Side chains at the interface of a minibinder and ribosomal protein bL17

The target was bL17, a protein of the large subunit of the bacterial ribosome, here from the Terrabacteria group.

Target sequence: MKNRKLGRDSAHRKALLRNMATSLIVHGRIETTEKKAYELRSYADKLVTLAKRGDLHARRQAAAIVFNVVADEKTGQTALQKLFDEVGPRYADRNGGYTRVIKAEKRRGDAADMAYIEFV

Starting minibinder, 76 residues: GEPWYMIDVDLKDKKEAKKGKKIIEKLAKKYFPGLEKDINLVKDDDGDYEIFIAAKYRHRDRLKKMVKELKEKLKQ

The two are predicted to dock like this:
């Protein structure tokens, strides 16, 4: 094995970021490493911009990122539905800057810099 | 809102992913009875499988224990 092979790490990181973006839509705030939080911010900004447009093309683009999971078990609302029905309208009057990253205490064991990312 | 904490578990292949899905569904009932959690089994762009597991931050130690048992059972 070439432990330094980069293709696996890239696909894994993309899947991780997509899942983190999905979780952010569902829950509004997540904790992760500071590095991952800043990477996630780009995904989140793109998703909110798409949600503000609301057209069929925007929905198809967002569906390529957001995993098909339930956001509200009582109603059956999916994460994609929540993005377009709730998150997009919330930011109708804002142009960019839809999330903030807040530093948190370091993770024990590896001393990783931790952060929260949340919708503003 | 309370932040949510996430752990990812890499799976070696489709066989392990199928086994892991069965195990995690069982463990979720044990560790998170009536509690909110997320479980998402995905295939990445390279065709590798991963389980993403999340819960409210205050339950992160419970989540870590569940993931530890998942990994132990996958070795069996």
């Amino acid at each position: 094995m070439k432990n330094r092979k980069l293709g696996r790490d890239s696909a894994h990181r993309k899947a991780l970021l997509r899942n983190m973006a999905t979780s952010l839509i569902v829950h509004g705030r997540i904790e992760t490493t500071e590095k991952k939080a800043y990477e996630l911010r780009s995904y989140a900004d793109k998703l909110v911009t798409l949600a503000k447009r609301g057209d069929l093309h925007a929905r198809r683009q967002a569906a390529a990122i957001v995993f098909n999971v339930v956001a509200d078990e009582k109603t059956g609302q999916t994460a994609l539905q929540k993005l377009f029905d709730e998150v997009g309208p919330r930011y109708a009057d804002r142009n960019g800057g839809y999330t903030r990253v807040i530093k948190a205490e370091k993770r024990r064991g590896d001393a990783a810099d931790m952060a929260y990312i949340e919708f503003v | 809102g309370e932040p949510w904490y996430m752990i990812d578990v890499d799976l070696k292949d489709k066989k392990e992913a199928k086994k892991g899905k069965k195990i995690i569904e069982k463990l979720a009932k044990k560790y998170f009875p009536g509690l909110e959690k997320d479980i998402n089994l995905v295939k990445d762009d390279d065709g590798d499988y991963e389980i993403f597991i999340a819960a409210k931050y205050r339950h992160r130690d419970r989540l870590k224990k569940m993931v530890k048992e998942l990994k132990e059972k996958l070795k069996q």

The site combined a helical surface, running from target R8 through H12, L16 and N19 to H27, with a strand carrying R29, I30 and E31. In the starting model, the binder's first strand paired with that target strand, while side chains from the binder's sheet faced the helical surface.

Nothing was measured in a lab: all structures and outcomes here were computed predictions. Each design was made from the best one so far, called the parent, and compared with it.

1. The first design examined D46->Y, and predicted binding was greatly diminished by it. In the parent, this binder loop aspartate rested against target A11. With tyrosine there, the binder could not be placed reliably on the target. The bulky ring may have fitted poorly, or the negative charge may have been missed near target R8. The starting design remained the parent.

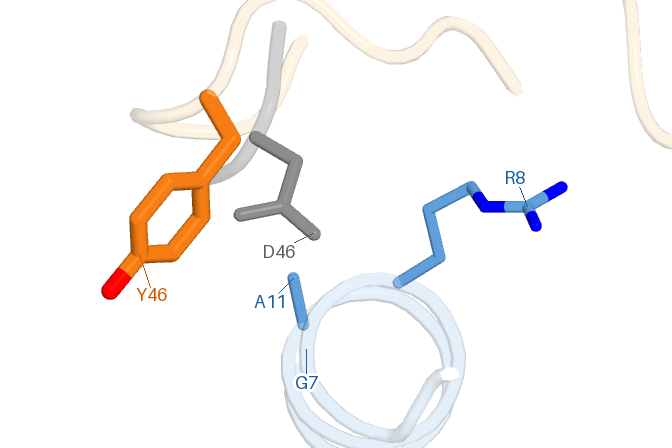
D46->Y laid onto the parent's pose near target G7, R8 and A11, with the old side chain in gray, the new one in orange and target residues in blue. In every panel, a dashed line is a polar contact in that particular model; the text goes by what most predictions agree on, which may be fewer bonds.

2. In the presence of Y5->R, modelled binding appeared greatly enhanced. The tyrosine, on the binder's first strand, had only grazed target E31 and R107, whereas arginine formed a salt bridge with E31. A long, positively charged side chain suits an acidic partner, and here it plausibly reinforced the backbone pairing next door. Elsewhere, binder D48 gained a salt bridge with target R8. This design became the parent.

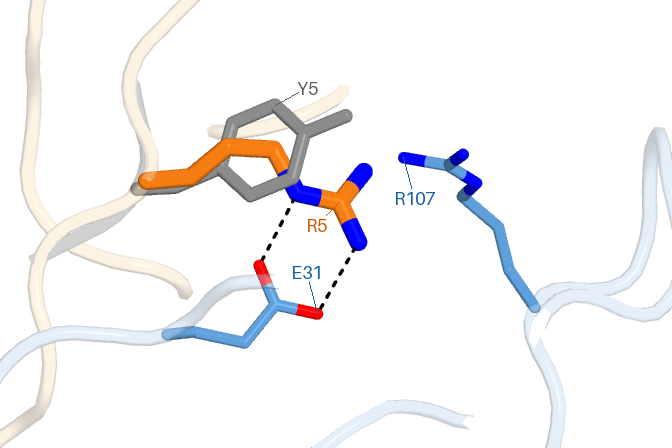
Y5->R beside target E31 and R107.

3. Compared with the parent, the binder carrying E2->D showed a loss of predicted affinity. Both acids, in the loop at the binder's N-terminus, made only marginal contact with target R29. Farther away, binder D61 gained a salt bridge with target R108, but binder R60 also came close to that positive charge. Repulsion may have contributed, though the local contacts did not explain the loss. E2 was kept.

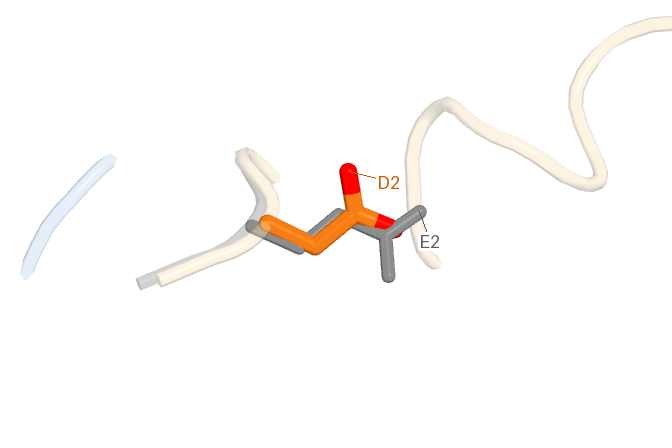
E2->D, with no target residue near enough to be drawn.

4. For D10->Q, the prediction amounted to a neutral change. The aspartate on the binder's first strand had hydrogen-bonded to target H12, and glutamine lay against the same histidine without that bond. Either the bond was worth little or the new packing made up for it. The parent stayed as it was.

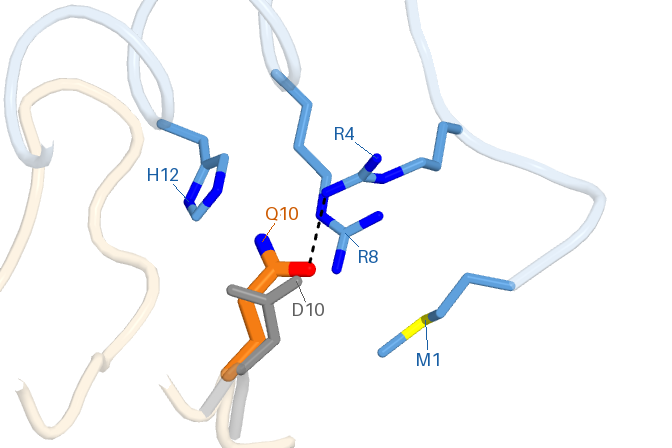
D10->Q among target M1, R4, R8 and H12.

5. W4->Y probably impaired binding, according to the prediction. Binder W4 sat at the junction of the two strands, its backbone hydrogen-bonded to those of target R29 and E31 and its ring against target H27. Tyrosine kept all of these contacts, so no missing partner accounted for the decline. Its smaller ring may simply have covered H27 less well, and the mutation was dropped.

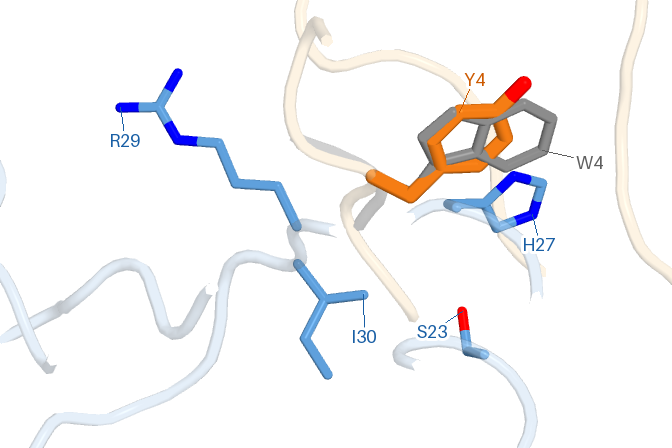
W4->Y with target S23, H27, R29 and I30.

6. Taken alone, the W4->K variant was predicted to bind far less tightly than the parent. No dependable pose emerged to show what became of the strand pairing or the contact with target H27. Lysine can make the same backbone hydrogen bonds as tryptophan but has no broad, flat face. Together with the milder loss for tyrosine, this suggested that the position needed a large aromatic ring. W4 stayed.

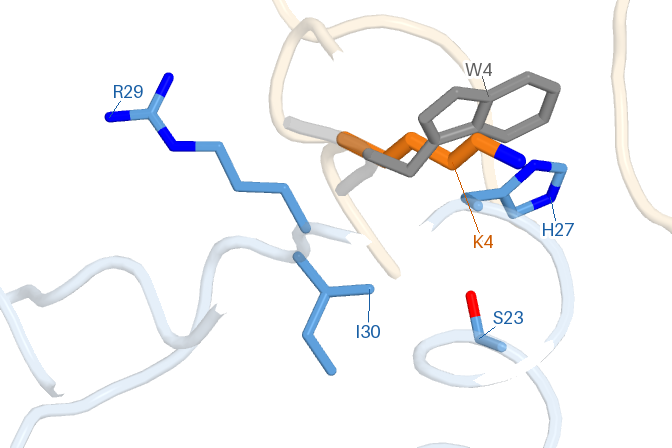
W4->K laid onto the parent's pose beside target S23, H27, R29 and I30.

7. Here the mutation was D8->F, and it sharply diminished computed binding. The first-strand aspartate gave up its hydrogen bond to target H12, and the phenylalanine settled against target L16 and N19. Its binder neighbors changed too: M6 traded target N19 for I30, E50 stopped packing against H12, and F52 lost A15. The ring seemed to have made its contacts by disturbing an already occupied patch, and it was not kept.

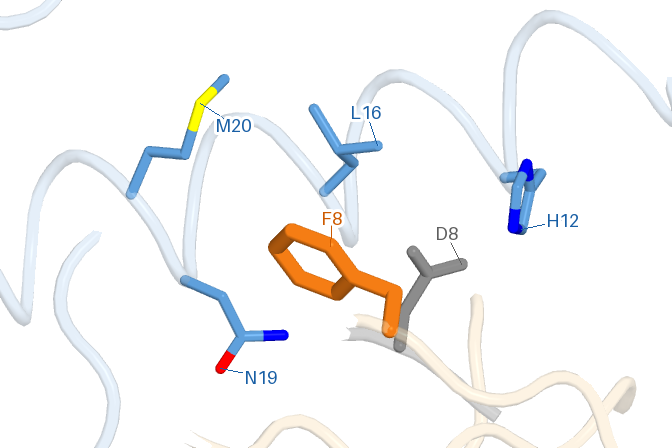
D8->F facing target H12, L16, N19 and M20.

8. With E2->W present, predicted binding appeared much weaker. The binder's glutamate had only brushed target R29, yet the tryptophan variant had no trustworthy placement on the target. Added bulk or the loss of a negative charge near R29 might have mattered. Charge could not be the whole story at this position, however, because aspartate had also done worse. The parent retained E2.

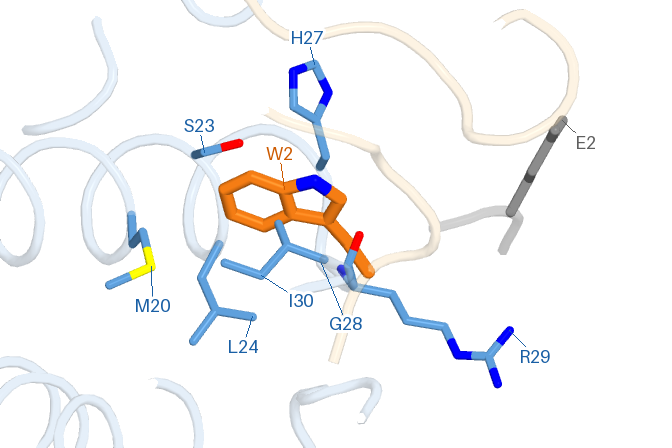
E2->W laid onto the parent's pose among target M20, S23, L24, H27, G28, R29 and I30.

9. Relative to the parent, the binder carrying D44->S showed essentially no change in predicted affinity. The aspartate, on the binder's second strand, had leaned on target A11, while the smaller serine only skimmed A11 and A15. Binder D46 also lost a hydrogen bond to the backbone of target R8. Neither contact seemed to carry much weight, and with no gain the parent was retained.

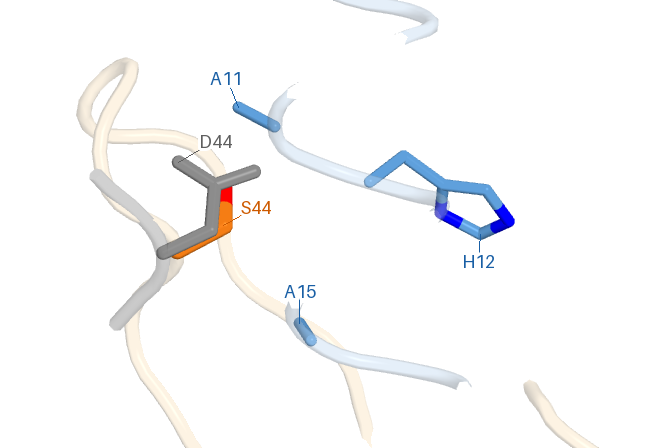
D44->S near target A11, H12 and A15.

10. The computed verdict on M6->F was a large setback. Methionine had reached from the binder's first strand to target N19 and M20, whereas phenylalanine lay against target S23 and I30. Both side chains are hydrophobic, so shape was the likelier issue: a flexible chain can follow a helix surface where a rigid ring must point elsewhere. M6 was kept.

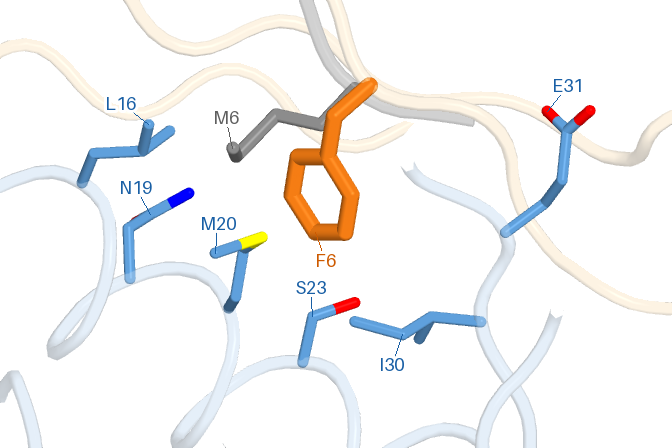
M6->F with target L16, N19, M20, S23, I30 and E31.

11. R5->K probably made no difference to modelled binding. Lysine preserved the salt bridge from the binder's first strand to target E31. This suggested that a positive charge on a long side chain was enough, with no special need for arginine's guanidinium group. The parent kept R5.

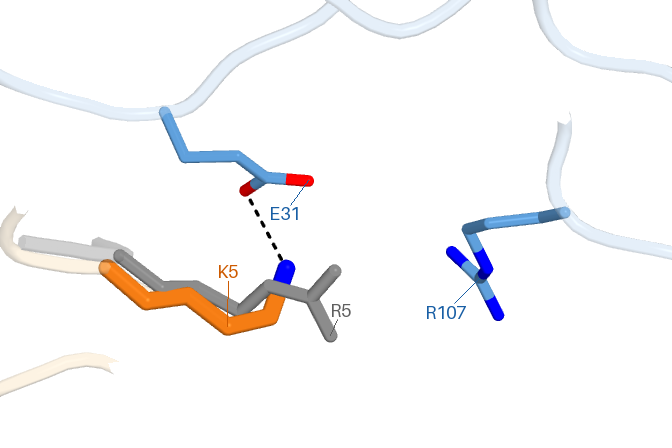
R5->K beside target E31 and R107.

12. On its own, R5->Q gave a variant expected to bind far less tightly than the parent. Glutamine is polar but neutral, so it could not reproduce the binder arginine's salt bridge with target E31. The complex was too uncertain for its contacts to be read, but the contrast with lysine pointed to the missing charge. The mutation was discarded.

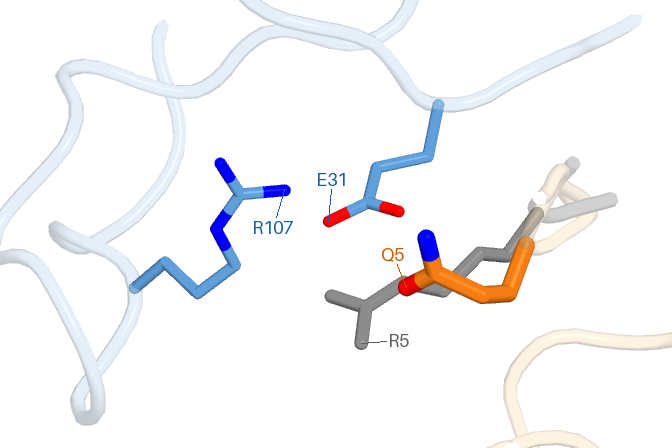
R5->Q laid onto the parent's pose next to target E31 and R107.

13. This design examined D48->A, which enhanced predicted binding. The aspartate on the binder's third strand had lain against target R8 and formed a salt bridge with it. Alanine scarcely reached R8, and binder D46 lost its hydrogen bond to that residue's backbone. Those losses did not explain a gain. In the new model, however, R8 formed salt bridges with binder D10, D44 and D46, so D48 may have been surplus in a crowded acidic patch. This design, carrying R5 and A48, became the parent.

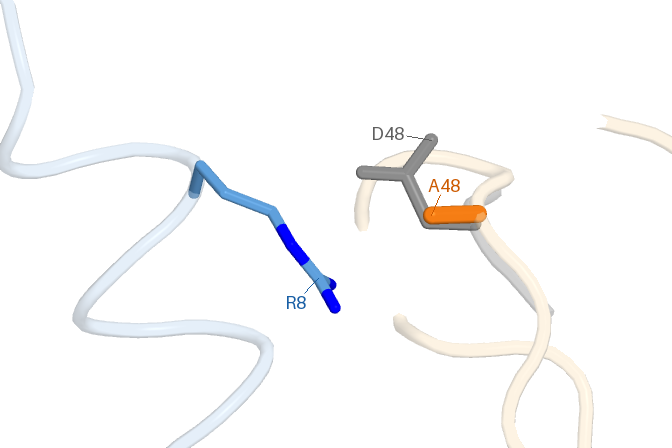
D48->A next to target R8.

14. In the presence of F52->Y, computed binding appeared diminished. The phenylalanine on the binder's third strand had covered target A15, L16 and N19. Tyrosine kept L16 and N19 and hydrogen-bonded to the L16 backbone, but lost A15, while binder D46 regained its bond to the backbone of target R8. The new hydrogen bonds apparently did not repay the cost of fitting a hydroxyl into a largely nonpolar contact. F52 stayed.

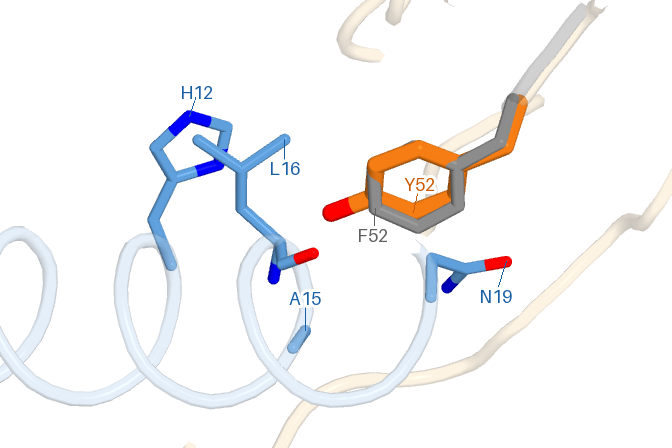
F52->Y against target H12, A15, L16 and N19.

15. In comparison with the parent, which now included A48, the binder carrying R5->Q showed a large loss of predicted affinity. This time the contacts could be read, and glutamine made a hydrogen bond to target E31 in place of the salt bridge. Reaching the same partner was evidently not enough, which strengthened the case for a positive charge. R5 was again retained.

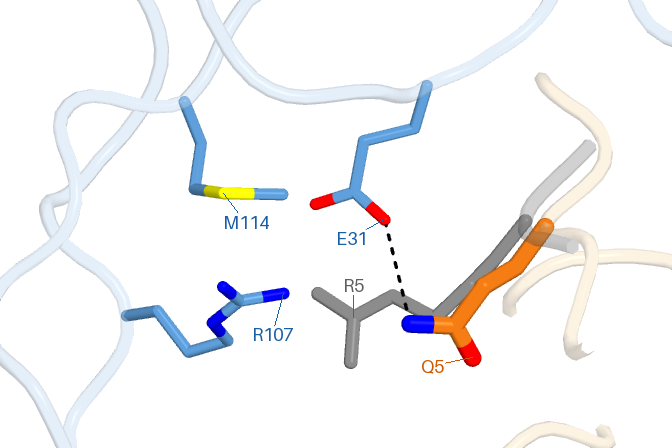
R5->Q with target E31, R107 and M114.

16. For N40->D, the predicted result was a major setback. The asparagine on the binder's second strand had hydrogen-bonded to target N19, and the variant yielded no reliable complex. Aspartate is almost the same size, but it adds a charge and lacks the amide's hydrogen bond donor. Either difference could have been costly between N19 and the nonpolar target residues F67 and V69. The parent was unchanged.

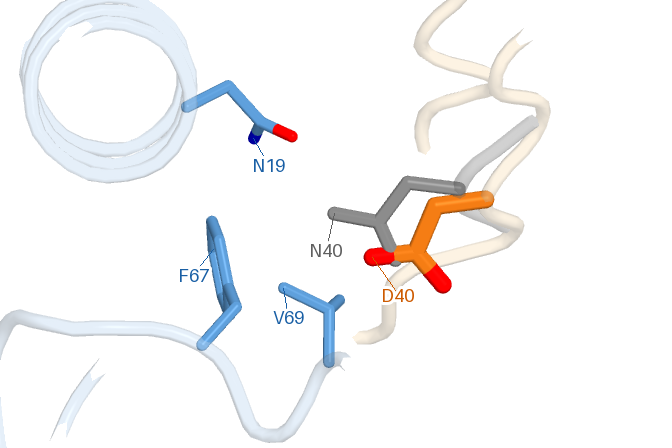
N40->D laid onto the parent's pose near target N19, F67 and V69.

17. F52->W probably impaired binding severely, judging by the prediction. The parent's phenylalanine fitted against target A15, L16 and N19, but with tryptophan the binder's position became uncertain. The larger ring may not have fitted between sheet and helix. As tyrosine had also lost ground, there seemed to be little room here for anything beyond phenylalanine, which was kept.

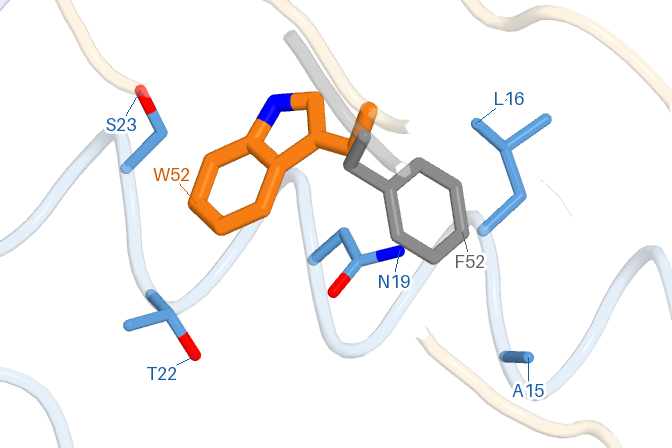
F52->W laid onto the parent's pose beside target A15, L16, N19, T22 and S23.

18. Taken alone, the R5->M variant was modelled as binding much less tightly than the parent. Methionine offered much of the binder arginine's length without its charge, and the salt bridge to target E31 gave way to a glancing contact. Like tyrosine and glutamine, it fitted the view that a neutral side chain could not do this job. It was not carried forward.

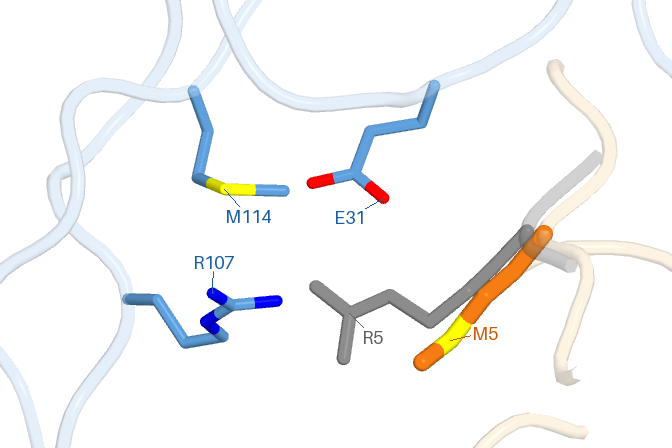
R5->M with target E31, R107 and M114.

19. Here D8->V was examined, and predicted binding fell steeply. In this parent, binder D8 made only slight contact with target H12 and L16, and valine did the same, so the contacts did not explain the drop. Since phenylalanine had also fared badly, the position may have favored a small polar or acidic group near H12. D8 was kept.

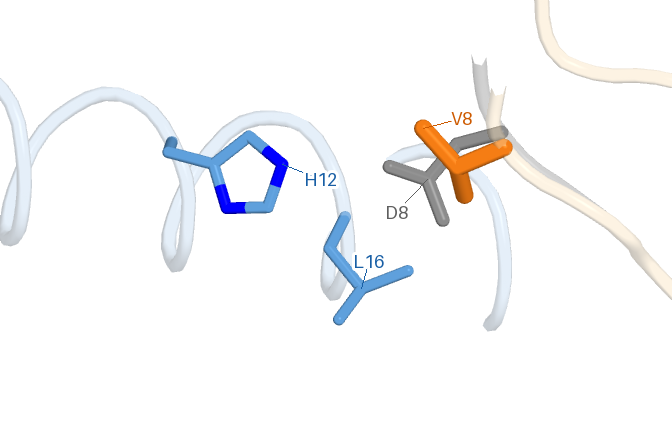
D8->V near target H12 and L16.

The best design overall was design 13, carrying Y5->R + D48->A. It ranked far above the start in predicted binding, and its interface was modelled with confidence.

Final sequence: GEPWRMIDVDLKDKKEAKKGKKIIEKLAKKYFPGLEKDINLVKDDDGAYEIFIAAKYRHRDRLKKMVKELKEKLKQ

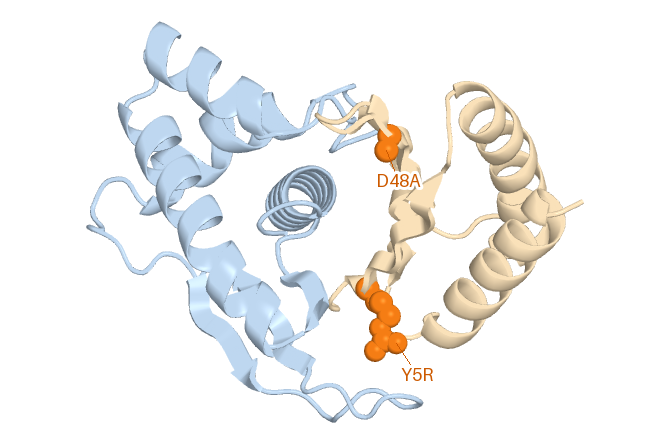
The whole final complex, with the target in pale blue, the binder in pale orange and the side chains from Y5->R + D48->A as orange spheres.

Against this target, the predictions favored a binder whose first strand paired with target R29 and E31 and supported that pairing with well-matched side chains. These were tryptophan at binder position 4 against target H27, arginine or lysine at 5 for target E31, and flexible methionine at 6 against target L16, N19 and M20. Along the helix, they favored phenylalanine at binder position 52, a neutral amide at 40 for target N19, and aspartate at 8 near target H12.

Around target R8, the predictions favored an acidic binder patch, though not every acid counted: aspartate beat tyrosine at 46, positions 10 and 44 each tolerated a neutral polar residue while D48 was present, and alanine beat aspartate at 48. They argued against a neutral residue at binder position 5, a smaller ring or lysine at 4, a rigid ring at 6, hydrophobic residues at 8, an acid at 40, larger aromatics at 52, and trading E2 for aspartate or tryptophan.